Tuning a nanobody against a bacterial DUF4313 protein

The starting design is a nanobody with no settled position on its target, a bacterial DUF4313 domain-containing protein. Every structure and binding effect described here is a computed prediction, not a measurement.

Target sequence: MNKQLEMESRFSGKVKLELEINAYRDNDRMYIGLVQVDGEYPEHFADLTVNISAPCPDYCGYVDTNNCPELEGFIEKHGLGEFTGLMGGSGFCSYPLYLFNPEKLREIAPEDMALFERTVMGITPDRVPEERRAL

Starting nanobody: QVQLVESGGGLVQAGGSLRLSCAASGSIFDVLFEGWYRQAPGKQRELVAAILGGWSPTYADSVKGRFTISRDNAKNTVYLQMNSLKPGDTAVYYCNLIALRDGVLAMYWGQGTQVTVSS

Backbone model:
């Protein structure tokens, strides 16, 4: 059961959103999308993340502030993640790198997050992947 | 528990060099992010340099070409080599480590080490 999050949109006023979590096909990085759910049908609202070539660790994502500047406030308001201080470039655009909180993402979008972690990262809810264990 | 201990700060004249160390105690698993941040009085903490897990180091524009971040895995220590120091580099420097523990993020901060660059 997904939780709804409120966002102040500059053009749409207050909207109610659910998160969609998946993997980008070409590099398996975490994709986060926003789906508007306060209308008659669920509709894609915006991509929270953008897939650029700059380095991106697990659970991080570049935030698409170029298309939706309100996203940083939304992330911080709901405790979804924290700005790392790093910016990544793609063409003439620069995007902030956020570290997302997997516990919060599991709370908000439990089925998507469980599938992403199991199939892409090789993580079950109660274990760390063998390849990432102690030094 | 993991503890981070910074060292190597101090007073240096402009143009000088310092090497900061961040030693991690305890076992560290699945490191996602290691970074150096700095905070000058009255300013927000800003990232200076980072090693993203499995990737090349990256730097803030203000320090590119002057600072180098590196890691000694045998000692569980991250270094920040700071060359050509400027008075604007004066700040408390903090190391930060983010790792996964049993599928949960764990974030660790050091206590901070003062760097003062005199003109």
């Amino acid at each position: 059961m997904n939780k709804q999050l409120e966002m102040e949109s500059r053009f749409s006023g207050k909207v109610k959103l659910e998160l969609e979590i998946n993997a980008y096909r070409d590099n398996d990085r975490m994709y986060i999308g926003l789906v508007q759910v306060d209308g008659e049908y669920p509709e894609h609202f915006a991509d929270l993340t953008v897939n650029i070539s700059a380095p991106c660790p697990d659970y991080c994502g570049y935030v698409d502030t170029n298309n939706c500047p309100e996203l940083e406030g939304f992330i911080e308001k709901h405790g979804l993640g924290e700005f790392t201080g790093l910016m990544g470039g793609s063409g003439f655009c620069s995007y902030p790198l956020y570290l997302f909180n997997p516990e919060k993402l599991r709370e908000i979008a439990p089925e998507d997050m469980a599938l992403f972690e199991r199939t892409v990262m090789g993580i079950t809810p109660d274990r760390v992947p063998e390849e990432r264990r102690a030094l | 528990q993991v503890q981070l201990v910074e060292s190597g700060g101090g007073l240096v004249q402009a143009g000088g060099s310092l090497r900061l160390s961040c030693a991690a105690s305890g076992s560290i698993f699945d490191v996602l992010f290691e970074g150096w941040y700095r905070q000058a009085p009255g300013k927000q903490r800003e990232l200076v340099a980072a090693i993203l897990g499995g990737w090349s180091p990256t730097y803030a524009d203000s320090v590119k070409g002057r600072f180098t971040i590196s890691r000694d895995n045998a000692k569980n220590t991250v270094y920040l080599q700071m060359n050509s120091l400027k008075p604007g580099d004066t700040a408390v420097y903090y190391c930060n480590l983010i790792a996964l523990r049993d599928g949960v993020l764990a974030m660790y901060w050091g206590q901070g080490t003062q760097v003062t660059v005199s003109s």

Residues are numbered sequentially along each chain, not by an antibody scheme, and CDR1, CDR2 and CDR3 are the nanobody's variable loops. Each mutant is made from the best design so far, called the reference, and compared with it.

Problem: Does leucine in place of Gly53, in the nanobody's CDR2, enhance binding?

Solution: No, it reduces predicted binding. Leucine adds bulk and restricts a backbone that glycine leaves flexible, but neither design docks reliably, so contacts cannot explain the result.

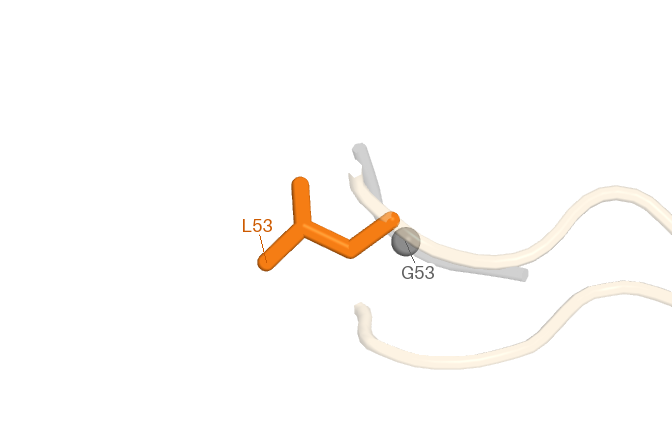
Leucine in place of Gly53, with the old side chain gray and the new one orange; target residues, blue in close-ups, are too distant to appear here. These views use one predicted model apiece and draw its polar contacts as dashes; the text counts only contacts that most of the models share.

Problem: Does the mutant with asparagine in place of Leu105, in CDR3, lose affinity for the target?

Solution: Yes, it is predicted to lose affinity. A hydrophobic side chain gives way to a polar amide, and the nanobody's position stays too uncertain to identify any contact gained or lost.

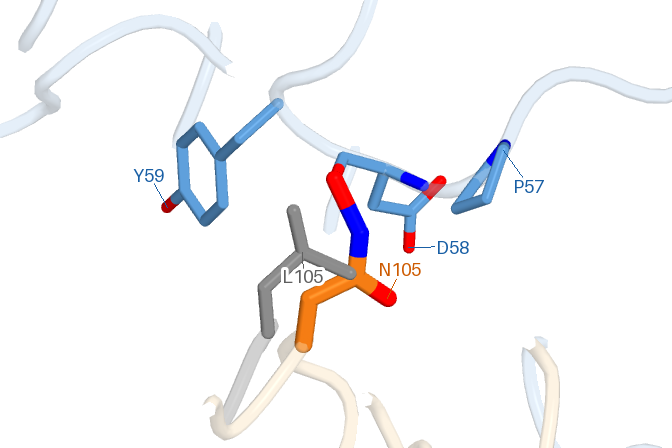
Asparagine in place of Leu105, with target Pro57, Asp58 and Tyr59.

Problem: What consequence does arginine in place of Leu100, in CDR3, have for binding?

Solution: Modelled binding becomes weaker. The long, positively charged side chain does not settle the nanobody onto the target, and the cause of the decline is unclear.

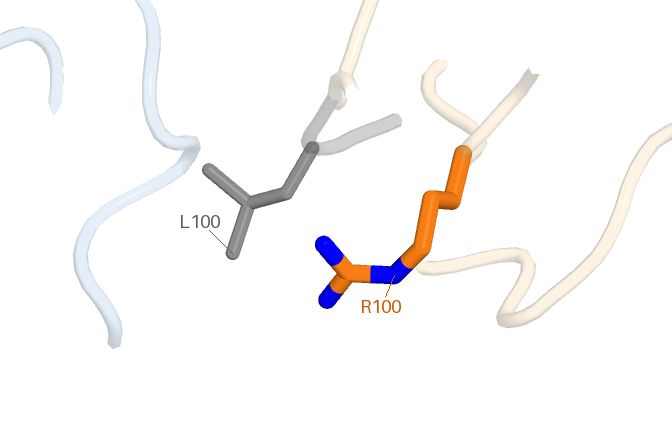
Arginine in place of Leu100, with no target residue near enough to draw.

Problem: With tryptophan in place of Leu100, does the nanobody bind more tightly than the reference?

Solution: No, it is expected to bind less tightly. A large aromatic ring also leaves the docking unresolved, with no dependable contacts to interpret.

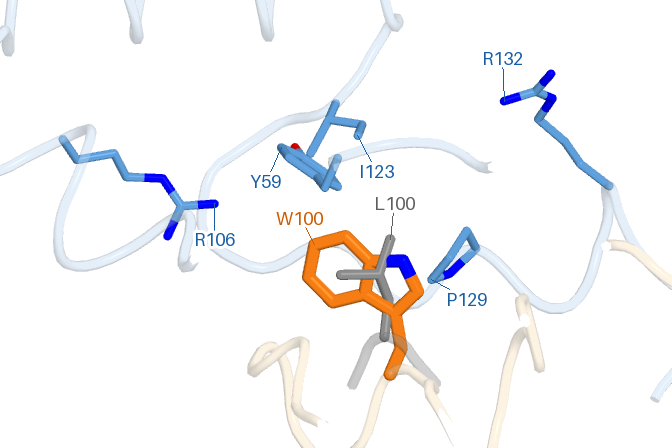
Tryptophan in place of Leu100, with target Tyr59, Arg106, Ile123, Pro129 and Arg132.

Problem: Does aspartate in place of Leu105, in CDR3, enhance binding?

Solution: No, computed binding is reduced, and the placement remains uncertain. Both asparagine and aspartate fall short of leucine, which hints that this position prefers a hydrophobic side chain. The starting design is still the reference.

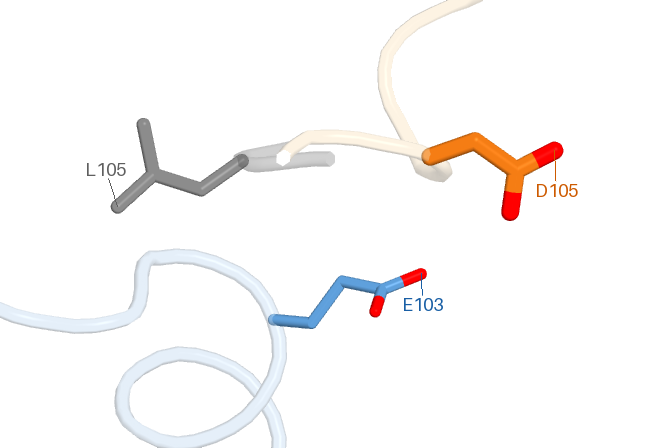
Aspartate in place of Leu105, with target Glu103.

Problem: Does phenylalanine in place of Ile98, in CDR3, cost the nanobody affinity?

Solution: No, it gains predicted affinity. With isoleucine there is no clear binding arrangement; now one emerges, with Phe98 resting against target Leu99. The broad ring plausibly covers this hydrophobic residue better than isoleucine can. This mutant becomes the reference.

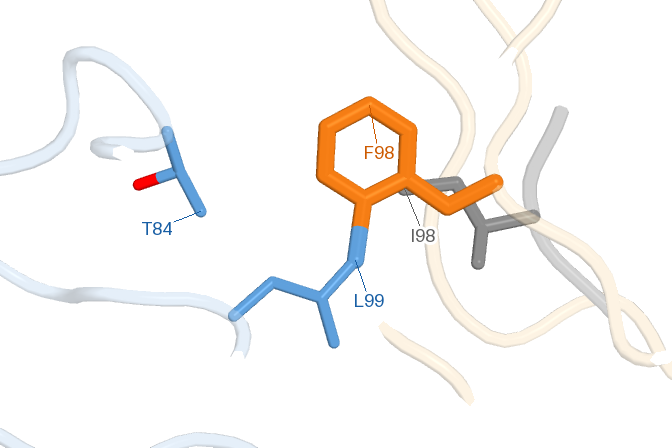
Phenylalanine in place of Ile98, with target Thr84 and Leu99.

Problem: What does tyrosine in place of Leu52, in CDR2, do to binding?

Solution: Predicted binding becomes far weaker. Leu52 nestles against target Pro57 and Leu86, whereas the tyrosine mutant can no longer be placed with confidence. This nonpolar patch may have no room for a larger ring tipped with a hydroxyl. Leucine stays.

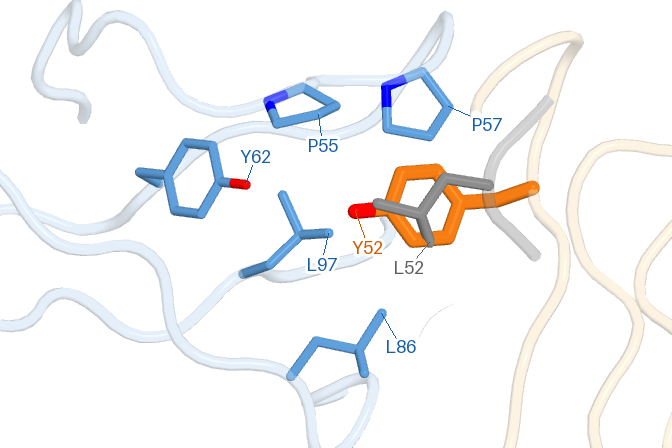
Tyrosine in place of Leu52, with target Pro55, Pro57, Tyr62, Leu86 and Leu97.

Problem: Does the mutant with tyrosine in place of Val104, in CDR3, bind more tightly than the reference?

Solution: No, it is predicted to bind about as tightly. The nanobody shifts, but tyrosine lies against target Glu103 just as valine does. The extra bulk finds no new partner, and valine is retained.

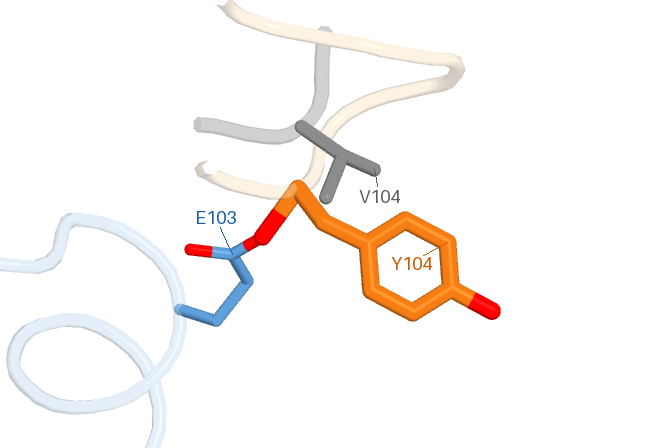
Tyrosine in place of Val104, with target Glu103.

Problem: Does aspartate in place of Gly103, in CDR3, enhance binding?

Solution: No, it reduces modelled binding. The glycine backbone forms a hydrogen bond to target Arg106, and with aspartate the complex loses its defined arrangement. An acid might seem a natural partner for arginine, but the loop may need a shape that glycine adopts more easily. Glycine is kept.

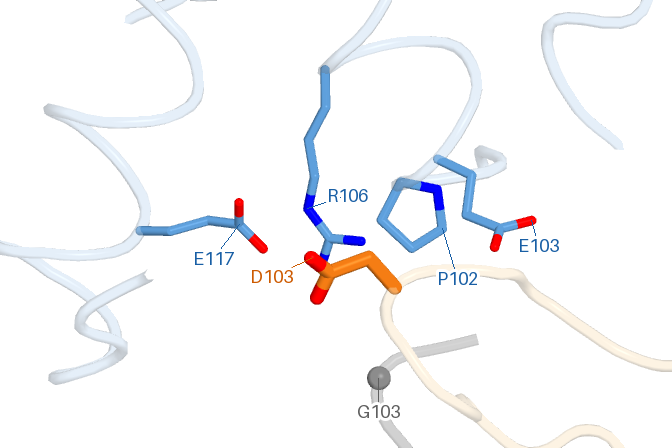
Aspartate in place of the nanobody's Gly103, with target Pro102, Glu103, Arg106 and Glu117.

Problem: Does the mutant with glutamate in place of Trp55, in CDR2, lose affinity?

Solution: No, predicted affinity is roughly preserved. Tryptophan leans on target Pro55 and Cys56, while glutamate finds no lasting partner and the nanobody moves. The ring's contacts apparently contribute little, but without a gain the reference stands.

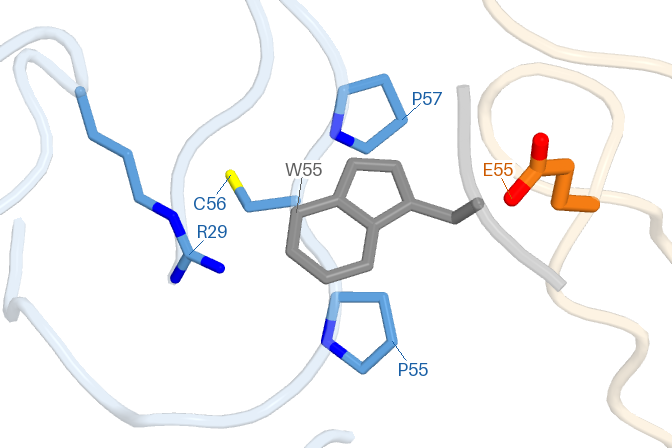
Glutamate in place of Trp55, with target Arg29, Pro55, Cys56 and Pro57.

Problem: What consequence does glutamine in place of Ile28, in CDR1, have for binding?

Solution: Essentially none is predicted. Neither residue touches the target consistently, yet the nanobody repositions. Its Phe33 gains contact with target Leu99, and its Phe98 with target Cys60. Its Leu105 moves from target Leu99 to Tyr59, and its Val104 leaves target Glu103. These changes may simply cancel, and the replacement is not kept.

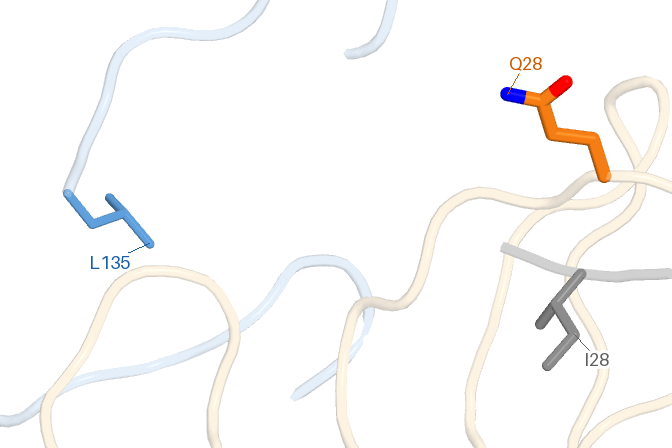
Glutamine in place of Ile28, with target Leu135.

Problem: With glutamate in place of Leu105, in CDR3, does the nanobody bind more tightly than the reference?

Solution: No, less tightly, according to the prediction. Leu105 sits against target Leu99 and Pro102, and glutamate leaves the docking uncertain. Burying a charge on nonpolar surface is costly, and a need for hydrophobic contact would also fit the asparagine and aspartate results. Leucine remains.

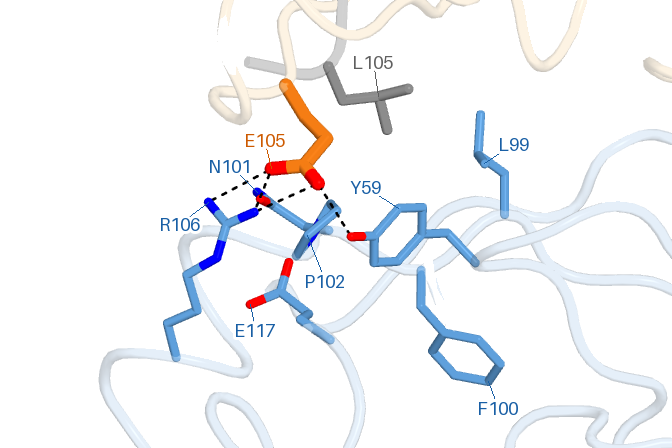
Glutamate in place of Leu105, with target residues including Tyr59, Leu99, Pro102 and Arg106.

Problem: Does glutamine in place of Trp55, in CDR2, enhance binding?

Solution: No, computed binding is about the same. Glutamine gives up the contacts with target Pro55 and Cys56 and forms no stable ones of its own. Like glutamate, it suggests that the ring is dispensable. The reference is unchanged.

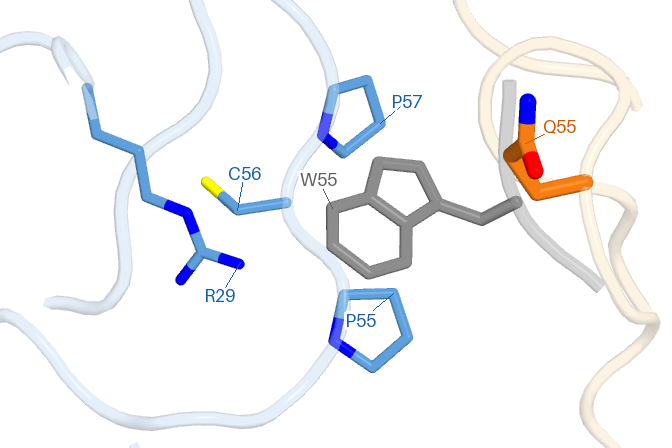
Glutamine in place of Trp55, with target Arg29, Pro55, Cys56 and Pro57.

Problem: Does the mutant with isoleucine in place of Phe33, in CDR1, lose affinity?

Solution: No, it is predicted to gain affinity. Isoleucine keeps phenylalanine's contact with target Thr84, and the nanobody's Asp30 now reaches target Pro129. A smaller hydrophobic side chain may let the loop settle closer. Ile33 joins Phe98 in the reference.

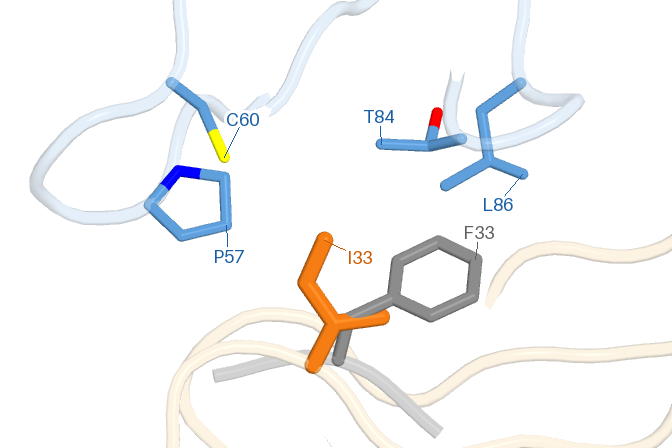
Isoleucine in place of Phe33, with target Pro57, Cys60, Thr84 and Leu86.

Problem: How does threonine in place of Ser56, in CDR2, affect binding?

Solution: Modelled binding becomes stronger. Serine has no persistent contact, whereas threonine meets target Pro55. Its additional methyl group probably supplies a little nonpolar surface for the proline ring. Thr56 is carried forward.

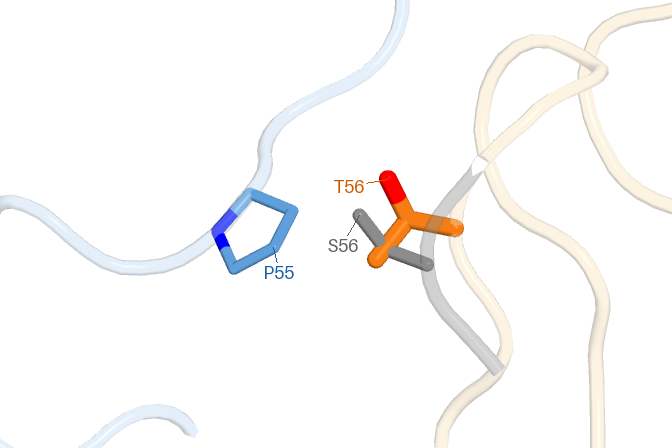
Threonine in place of Ser56, with target Pro55.

Problem: Does the mutant with arginine in place of Asp102, in CDR3, bind more tightly than the reference?

Solution: No, it is expected to bind far less tightly, and it no longer docks reliably. Asp102 has no regular partner on the target, so direct contacts do not explain this. Reversing the charge might disturb the loop or repel target arginines. Aspartate stays.

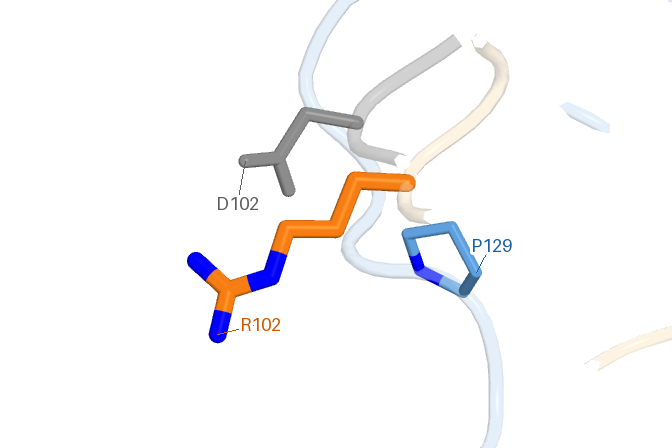
Arginine in place of Asp102, with target Pro129.

Problem: Does lysine in place of Met107, in CDR3, enhance binding?

Solution: Yes, it enhances predicted binding. Methionine only grazes target Glu82, while lysine forms a salt bridge with it. Both side chains are long and flexible, so the positive tip is the likely source of the gain. This mutant becomes the reference.

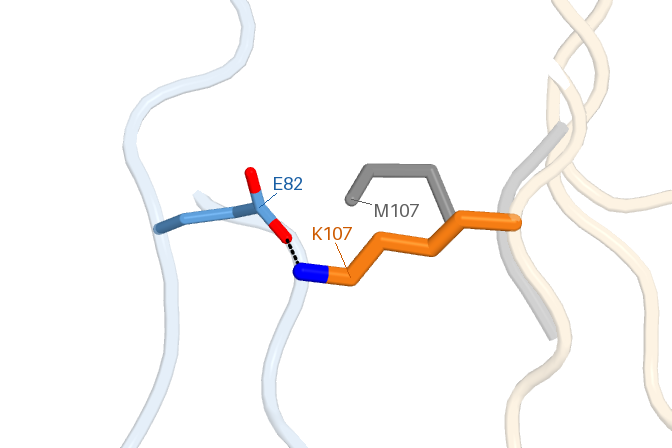
Lysine in place of Met107, with target Glu82.

The best design overall combines Ile33, Thr56, Phe98 and Lys107. It is predicted to bind far better than the start, although confidence in its modelled interface is only moderate.

Final nanobody: QVQLVESGGGLVQAGGSLRLSCAASGSIFDVLIEGWYRQAPGKQRELVAAILGGWTPTYADSVKGRFTISRDNAKNTVYLQMNSLKPGDTAVYYCNLFALRDGVLAKYWGQGTQVTVSS

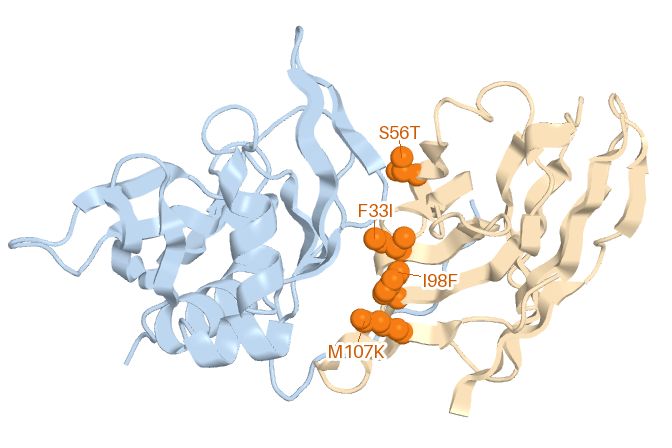
The final complex, with the target pale blue, the nanobody pale orange and the side chains that differ from the start as orange spheres.

So what does this target want from a binder? The predictions favor well-sized hydrophobic side chains on its nonpolar surfaces. In CDR3, Phe98 and Leu105 cover target Leu99, and Leu100 meets target Tyr59, both strand residues. In CDR2, Leu52 fits against target Pro55, Pro57 and Leu86, with Thr56 also touching Pro55. Bigger is not always better: phenylalanine is preferred to isoleucine at nanobody position 98, and the reverse holds at 33.

Complementary charges complete the modelled interface. The nanobody's Lys107 pairs with target Glu82, its Asp30 with target Arg127, and its Glu34 with target Arg132. The CDR1 backbone and framework residues Asn73 and Asn76 add hydrogen bonds to the target's C-terminal loop. Of these polar contacts, only the lysine's is tested directly by a mutant.

The predictions tolerate the replacements tried at nanobody positions 28, 55 and 104. They argue against leucine at 53 and arginine or tryptophan at 100, though only in designs of uncertain placement. They also favor avoiding polar or acidic side chains at 105, aspartate at 103 and, above all, tyrosine at 52 and arginine at 102.